The target is an SGNH hydrolase-type esterase domain-containing protein from Pectinidae.

Target sequence: MKVVIIGHSFVRRLRELVEKDSDCANLRLETDKFQVNFRARGGLTVHKLRQQAELLSFNHTDLVFLQIGGNDLSTLSPYQVAHSIFDIVEHILNVNRARHVVVGQLFWRSPEATKSDLYNDKVVRTNLLLSEGAQCSRRITFWRHRGFWKKTLSFLSVDGVHLHVQAQRKYLQSVKAAILTVAKTID

Starting minibinder: MSELEKKLRKVVKKNGGSSWYEIFAALLALRQELLSQWDPESEDYDKKRKEFNKEFRKIMKRIFKELEK

In silico complex, binder last:
Amino acid sequence: MKVVIIGHSFVRRLRELVEKDSDCANLRLETDKFQVNFRARGGLTVHKLRQQAELLSFNHTDLVFLQIGGNDLSTLSPYQVAHSIFDIVEHILNVNRARHVVVGQLFWRSPEATKSDLYNDKVVRTNLLLSEGAQCSRRITFWRHRGFWKKTLSFLSVDGVHLHVQAQRKYLQSVKAAILTVAKTID
Amino acid sequence: MSELEKKLRKVVKKNGGSSWYEIFAALLALRQELLSQWDPESEDYDKKRKEFNKEFRKIMKRIFKELEK
């Protein structure tokens, strides 16, 4: 099964963990069953992703896991972010010929790290829109990351944006679980 | 066909040729317009809103399943 994981710094740091720690190689998936590739860039927005041909240089992929939108919310409404995510999901399905796309739940950030008191409300509203929209297509899944909905924001590092070390390992397990769960429905 | 379903299908027909996510956006706008007509201070507002949203999602899922054919 060919898997491509696309996103901003959460995916970049996931790739780094996979490369650095042999216990995390291939997202702890069996290499004879799953071929995992990463397409990541820090600061990535949906608009930037659409403009970067190298990040979308794959075809005939079984599964794409997409973690994007958190960097868009500083300037765009939840509605605009959800719309842009579904637009690029359709590009991935129809142009890259992916069989299925998983959209990862967006994460809260600390108030200190955002330029907007409304950022976390926008996250909640965007995730609701993504969840409802994904139910309108059998080729799209909205994936909730269990263990990351705590108002204490204890999963964040001191910068208020990125996952701390242990939370990054939890994120790996969440992405692995998404791939395994959706792989059962593709067959 | 319920009156609610007729309203959703009218929006879908009006947006013929649009992408599915543009049709989805138009249906969400309809949902908000219909909800805004209710008195949020009425005694059973929360119950009616929950039932309305449940029925709206059910019809919307059925419509999009048909559109995927």
């Amino acid at each position: 099964m060919k898997v491509v994981i696309i996103g901003h710094s959460f995916v970049r740091r996931l790739r780094e963990l996979v490369e650095k720690d042999s216990d995390c190689a291939n997202l702890r998936l069996e290499t004879d069953k799953f071929q995992v590739n990463f397409r990541a860039r820090g600061g990535l927005t949906v608009h930037k992703l659409r403009q970067q041909a190298e990040l979308l240089s794959f075809n005939h992929t079984d599964l794409v896991f997409l973690q994007i939108g958190g960097n868009d919310l500083s300037t765009l409404s939840p509605y605009q972010v959800a719309h842009s995510i579904f637009d690029i999901v359709e590009h991935i399905l129809n142009v890259n010929r992916a069989r299925h796309v998983v959209v990862g739940q967006l994460f809260w950030r600390s108030p200190e790290a955002t330029k907007s008191d409304l950022y976390n409300d926008k996250v909640v509203r965007t995730n609701l829109l993504l969840s409802e929209g994904a139910q309108c297509s059998r080729r799209i899944t909205f994936w909730r990351h269990r263990g990351f909905w705590k108002k204490t924001l204890s999963f964040l590092s001191v910068d208020g944006v990125h996952l701390h070390v242990q939370a990054q390992r939890k994120y790996l397990q969440s992405v692995k679980a998404a791939i395994l769960t959706v792989a059962k429905t593709i067959d | 066909m319920s009156e609610l379903e007729k309203k959703l299908r009218k929006v879908v027909k009006k947006n013929g040729g649009s992408s599915w996510y543009e049709i989805f956006a138009a249906l969400l706008a309809l949902r908000q317009e219909l909800l805004s007509q209710w008195d949020p201070e009425s005694e059973d507002y929360d119950k009616k809103r929950k039932e309305f949203n449940k029925e709206f999602r059910k019809i919307m899922k059925r419509i999009f399943k048909e559109l995927e054919k």

Every structure and outcome here comes from computed predictions, and none is measured in an assay.

We begin with a mutant that makes three replacements in the binder: E to L at position 22, R to Y at position 31 and F to N at position 64. It scores far below the starting design, which remains our parent sequence. In the parent, E22 only grazes the target's H83, R31 forms a salt bridge with the target's E132, and F64 rests against the target's C136. The mutant cannot be placed on the target with confidence. Giving up a charge pair and a hydrophobic contact together is a plausible cause, but we cannot divide the blame.

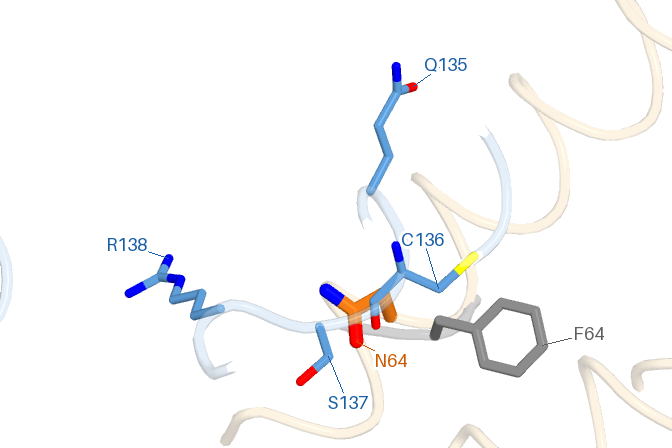
F to N at position 64, near target Q135, C136, S137 and R138, with the old side chain in gray, the new one in orange and the target's residues in blue. Only one of the repeated predictions is pictured each time, with dashes for its possible hydrogen bonds; only those that persist from model to model count as bonds in the text.

Next, take L to Y at position 28, R to M at position 31 and K to T at position 61. This combination is expected to reduce affinity sharply. The binder's L28 sits at the fringe of target L129 and E132, while its K61 lies against target Q135. Methionine cannot keep the salt bridge to E132, and threonine has less reach than lysine. With no reliable model of the complex, though, those explanations remain guesses.

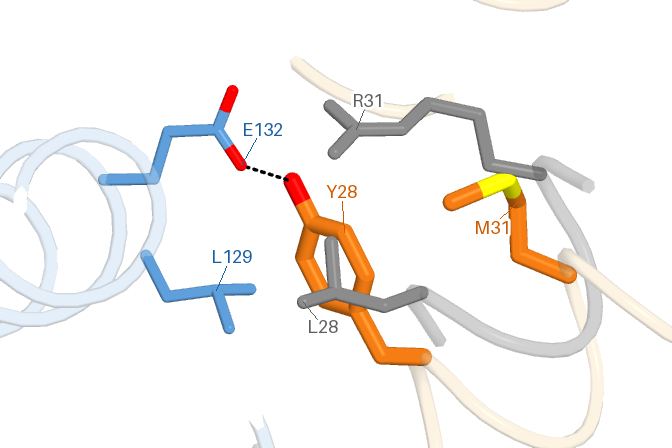
L to Y at position 28 and R to M at position 31, with target L129 and E132.

Now consider Y to W at position 21, M to I at position 60 and F to Y at position 64. The mutant falls far below the parent sequence. Y21, on the binder's second helix, contacts target H83, F86, D87 and E90 and hydrogen bonds to D87. M60 and F64, on its third helix, both touch target C136. Each replacement looks conservative, yet together they leave no dependable binding pose to inspect.

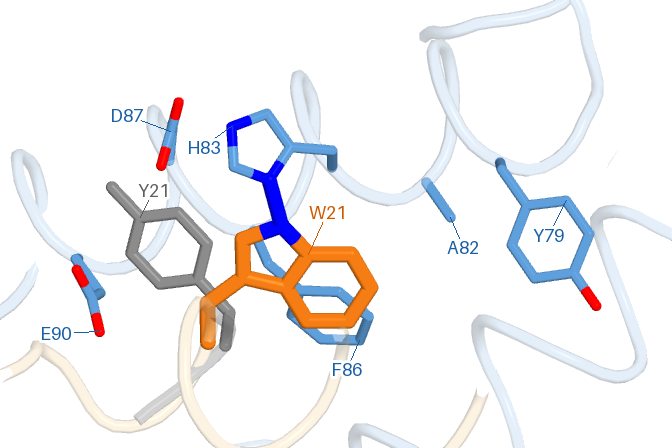
Y to W at position 21, with target H83, F86, D87 and E90.

The next mutant has one replacement, A to F at position 25, and it is expected to enhance affinity greatly. The small alanine on the second helix reaches only the target's Y79. Phenylalanine keeps that contact and extends to A82, H83 and F86 along the same target helix, so the ring probably fills vacant space on a largely aromatic surface. The binder's E22 also settles against target H83, and its M60 against target E132. This mutant becomes the parent sequence.

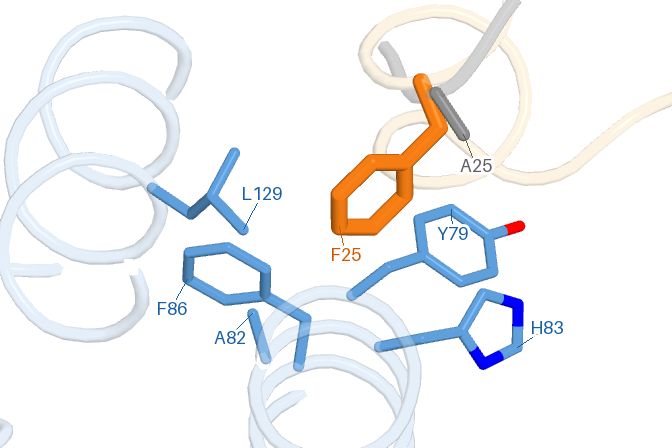
A to F at position 25, with target Y79, A82, H83 and F86.

From there we have Y to W at position 21, F to V at position 25 and E to M at position 68. Predicted affinity drops steeply. Valine makes no lasting contact where the ring used to sit. Tryptophan hydrogen bonds to target H83 but leaves D87 and E90. The binder's E68 had a salt bridge and a backbone hydrogen bond with target R138, whereas methionine merely brushes target C136. Even the unchanged binder W20 loses target G133 and I140, so the damage is spread across the interface.

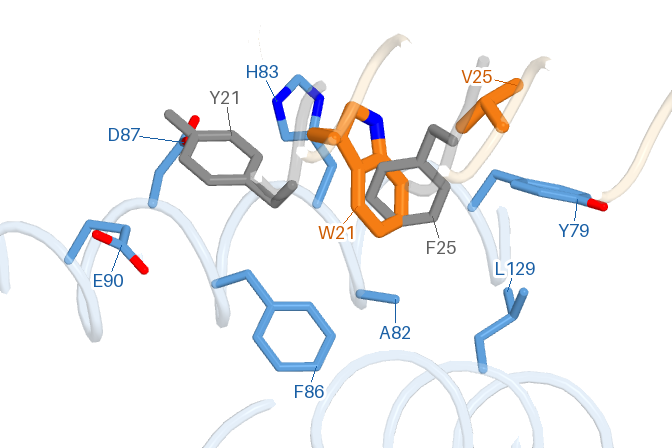
Y to W at position 21 and F to V at position 25, with target Y79, H83, F86, D87 and E90.

What about F to Y at position 64 on its own? It scores below the parent sequence. The ring still meets target C136, but the binder's M60 loses its contact with that cysteine, and its K61 comes away from target Q135. The added hydroxyl may shift how the third helix sits.

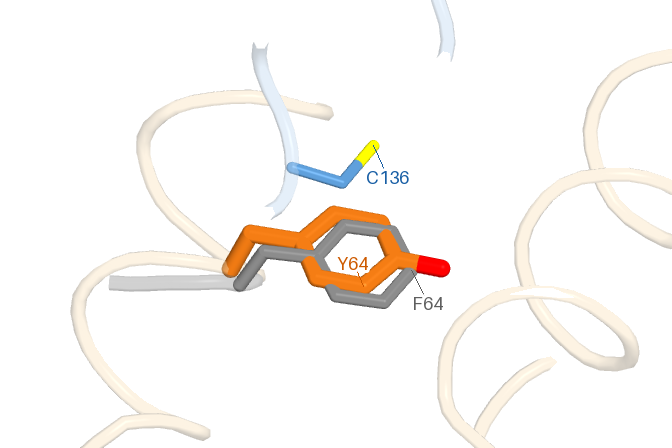
F to Y at position 64, with target C136.

Another mutant combines Y to F at position 21, R to W at position 31 and F to L at position 64. Expected affinity is essentially unchanged. Phenylalanine keeps the tyrosine's neighbours without the hydrogen bond to target D87, tryptophan leans on target E132 in place of the salt bridge, and leucine still covers target C136. Packing appears between binder F24 and target F86, binder R57 and target E132, and binder K65 and target C136. These gains may offset the lost polar bonds. We keep the parent sequence.

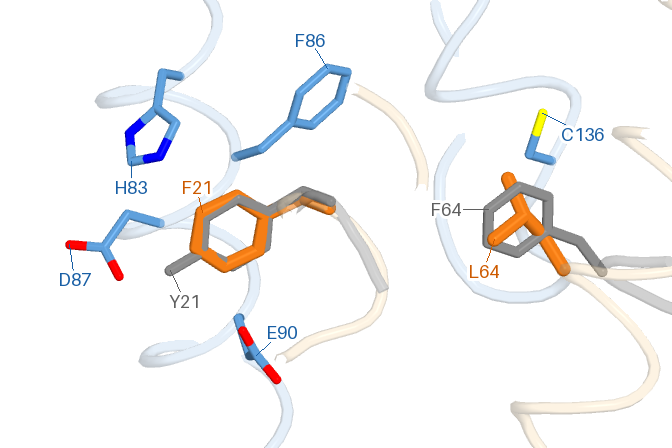
Y to F at position 21 and F to L at position 64, with target H83, F86, D87, E90 and C136.

Changing F to L at position 25 is expected to reduce affinity. Leucine holds on to target Y79 and H83 but misses A82 and F86. The binder also loses the packing of E22 against target H83 and of M60 against target C136. Being hydrophobic is apparently not enough here, and the breadth of the phenyl ring seems to matter.

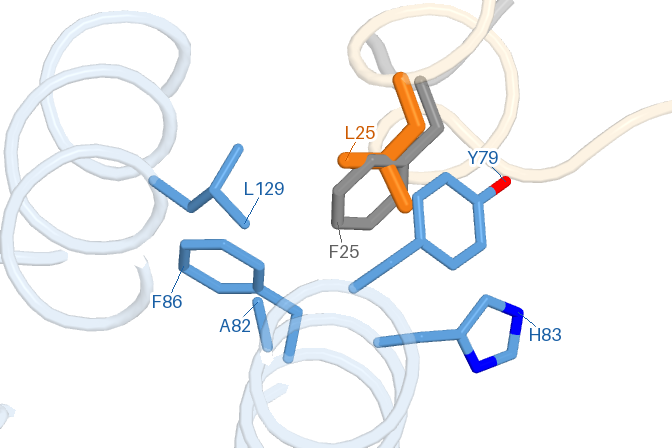
F to L at position 25, with target Y79, A82, H83 and F86.

Now we move along the third helix, with K to R at position 50, F to L at position 52 and R to M at position 57. This mutant scores above the parent sequence. Positions 50 and 52 have no persistent contact with the target before or after. At position 57, a salt bridge to target E132 gives way to methionine lying against E132 and Q135, while the binder's M60 withdraws from target E132 and C136. Methionine may suit the carbon-rich stems of those polar side chains, but no mutant isolates its contribution. All three replacements go into the new parent sequence.

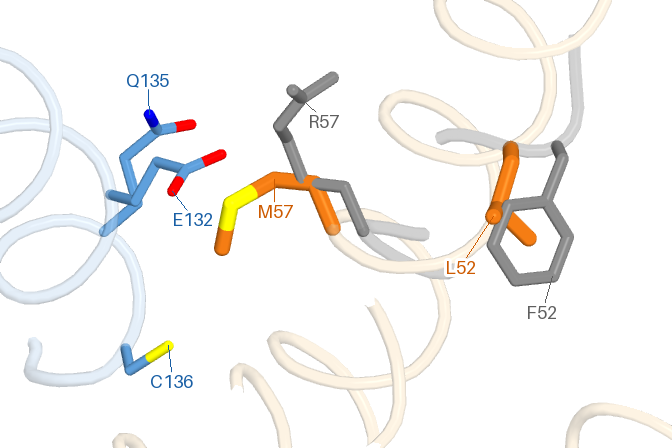
R to M at position 57 and F to L at position 52, with target E132, Q135 and C136.

Next come Y to F at position 21, F to R at position 24 and E to K at position 68. Together they are expected to reduce affinity greatly, and no trustworthy pose emerges. In the parent, F24 lies over target E132, G133 and C136, a snug spot that may not accommodate arginine. Lysine at position 68 would face target R138 with a like charge, and position 21 loses the hydroxyl that can bond to target D87. Any of these could contribute.

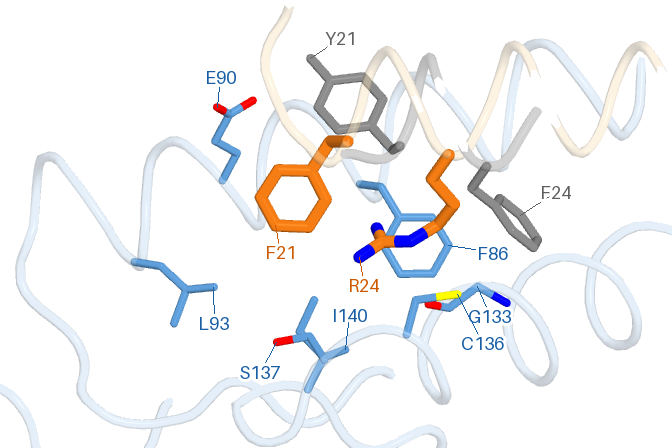
Y to F at position 21 and F to R at position 24, with target F86, E90, G133, C136 and I140.

With E to A at position 51, the mutant scores about level with the parent sequence. Neither side chain at this third-helix position engages the target steadily, which probably explains the indifference. The replacement is not carried forward.

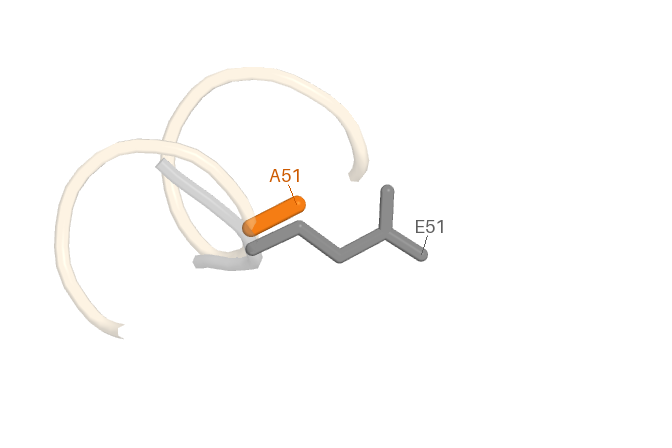
E to A at position 51, with no target residue near enough to be drawn.

Now try F to W at position 25. It scores far below the parent sequence. Tryptophan touches the same target residues, Y79, A82, H83 and F86, and the visible loss is a hydrogen bond elsewhere, between binder K61 and target Q135. The contacts do not really account for so large a drop, though the bigger ring might nudge the binder out of its preferred seat.

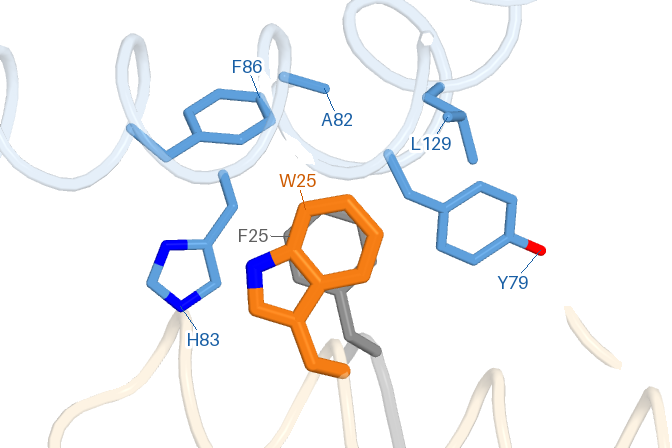
F to W at position 25, with target Y79, A82, H83 and F86.

The following mutant carries K to A at position 10, K to R at position 61 and K to Q at position 69. Predicted affinity stays about where it was. Position 10, in the first helix, and position 69, at the chain's end, make no stable target contact either way. Arginine still lies against target Q135, without the lysine's hydrogen bond. The binder's M57 lets go of Q135 while its M60 regains target C136, perhaps an even trade. The parent sequence stands.

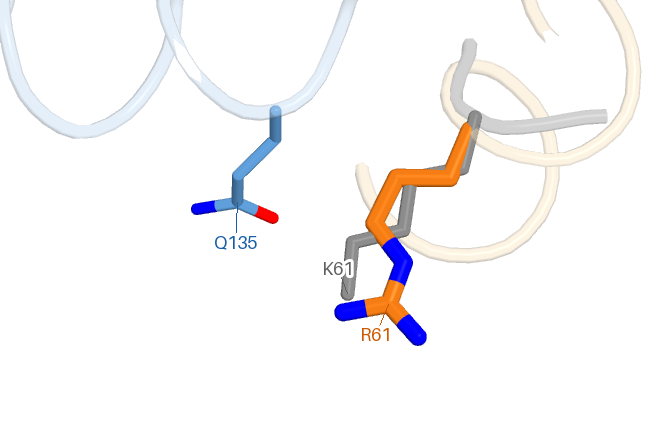
K to R at position 61, with target Q135.

Consider F to K at position 25, M to K at position 57 and E to I at position 68. We expect a large reduction in affinity. Of the phenyl ring's target partners, K25 retains only H83. The binder's K57 finds hydrogen bonds to target S131 and Q135, but brings its positive charge near target R144. Isoleucine keeps a backbone hydrogen bond with target R138 and forfeits the salt bridge. Binder Y21 gains hydrogen bonds to target H83, yet the new polar contacts do not seem to repay the lost packing and poorer charge pairing.

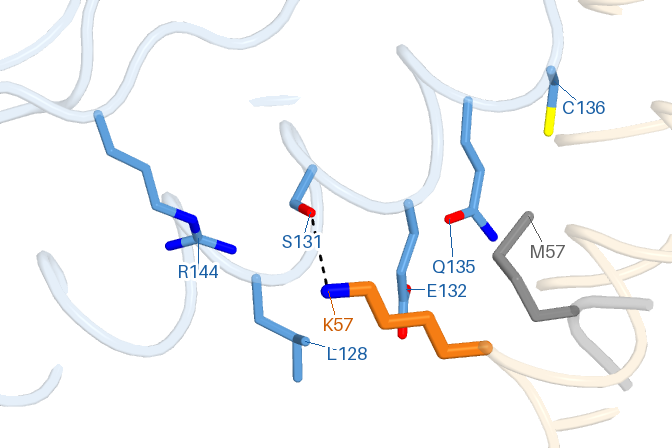
M to K at position 57, with target S131, E132, Q135 and R144.

Then we have E to N at position 22, F to Y at position 24 and M to F at position 57. The mutant lands far below the parent sequence, although its contacts look much alike. Asparagine still hydrogen bonds to target H83, and phenylalanine still meets target E132 and Q135. Tyrosine even adds a contact with target F86 and hydrogen bonds to the target backbone at L129 and G133, while binder K61 loses its bond to Q135. Burying a hydroxyl may be costly, but the contacts leave this result largely unexplained.

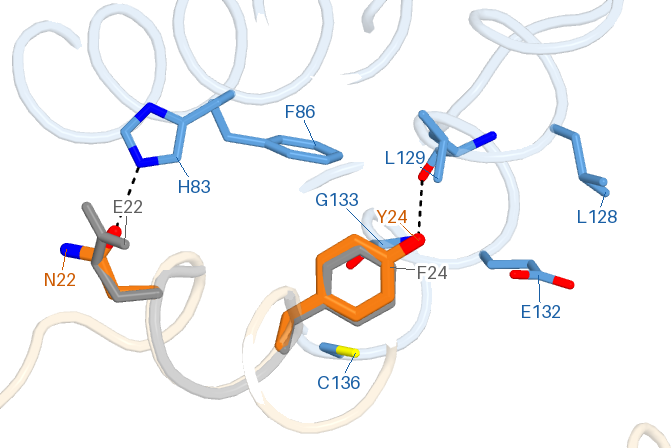
F to Y at position 24 and E to N at position 22, with target H83, F86, L129, E132, G133 and C136.

What happens with R to K at position 31? It is expected to reduce affinity. The charge is the same, but lysine scarcely reaches target E132, where arginine made a salt bridge. Binder M60 regains target C136 without making up the difference. Arginine's length and broad charged tip probably keep it engaged. Since the tolerated combination with tryptophan here also touched E132, reach may matter as much as charge.

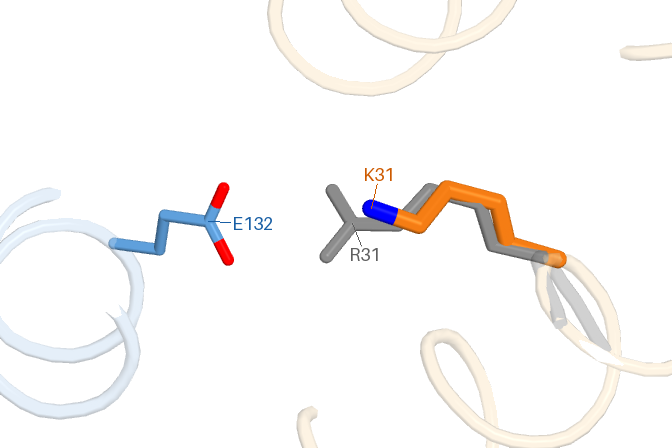
R to K at position 31, with target E132.

Take F to V at position 64. This mutant scores far below the parent sequence. Valine still touches target C136, as binder M60 now does, but binder E68 loses its hydrogen bond to the backbone of target R138. Valine is short, branches close to the backbone and is less comfortable in a helix than phenylalanine or leucine, so it may support the end of the third helix poorly.

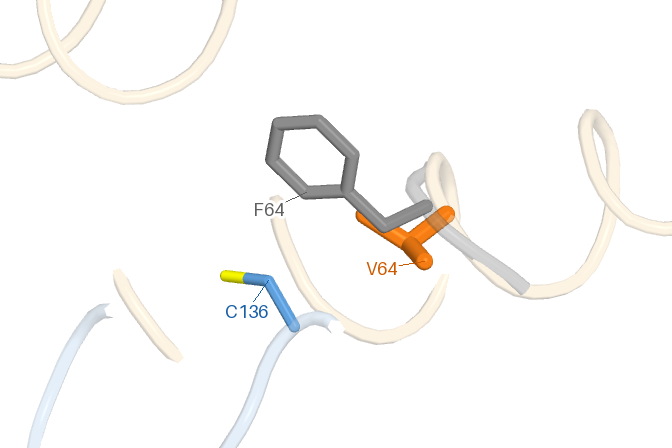
F to V at position 64, with target C136.

The best design overall therefore carries A to F at position 25, K to R at position 50, F to L at position 52 and R to M at position 57. It scores far above the starting design, and its interface is predicted with confidence.

Final sequence: MSELEKKLRKVVKKNGGSSWYEIFFALLALRQELLSQWDPESEDYDKKRRELNKEFMKIMKRIFKELEK

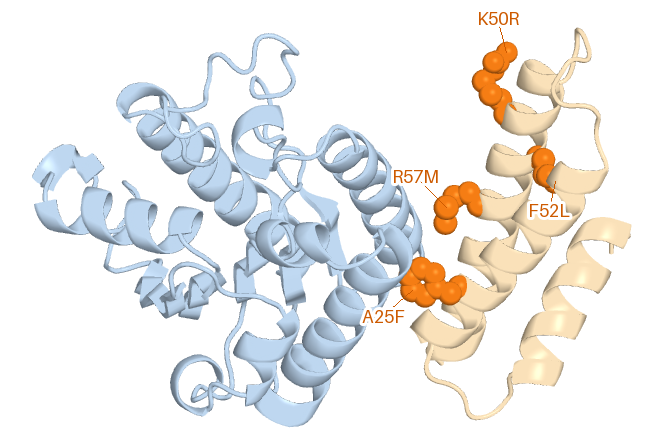
The whole final complex, with the target in pale blue, the binder in pale orange and the side chains that differ from the start as orange spheres.

So what does this target want? The predictions favor an aromatic face on the binder's second helix. W20 and Y21 lie around target F86 and hydrogen bond to target E90 and D87 respectively, while binder F24 covers target E132, G133 and C136, though none of these is tested alone. The clearest preference is phenylalanine at position 25, spanning target Y79, A82, H83 and F86. Alanine, leucine and tryptophan each do worse there.

On the third helix, the predictions favor phenylalanine at position 64 against target C136, with leucine tolerated in one combination. Methionine at position 57 is favored as part of a set of three replacements. Around this core, the favored design pairs binder E22 with target H83, binder R31 with target E132, binder K61 with target Q135 and binder E68 with target R138.

The predictions argue against tyrosine or valine at position 64 and lysine at position 31. More tentatively, because the evidence comes from combined replacements, they also discourage tryptophan at position 21, charged or polar groups at positions 24 and 25, and giving up the negative charge at position 68.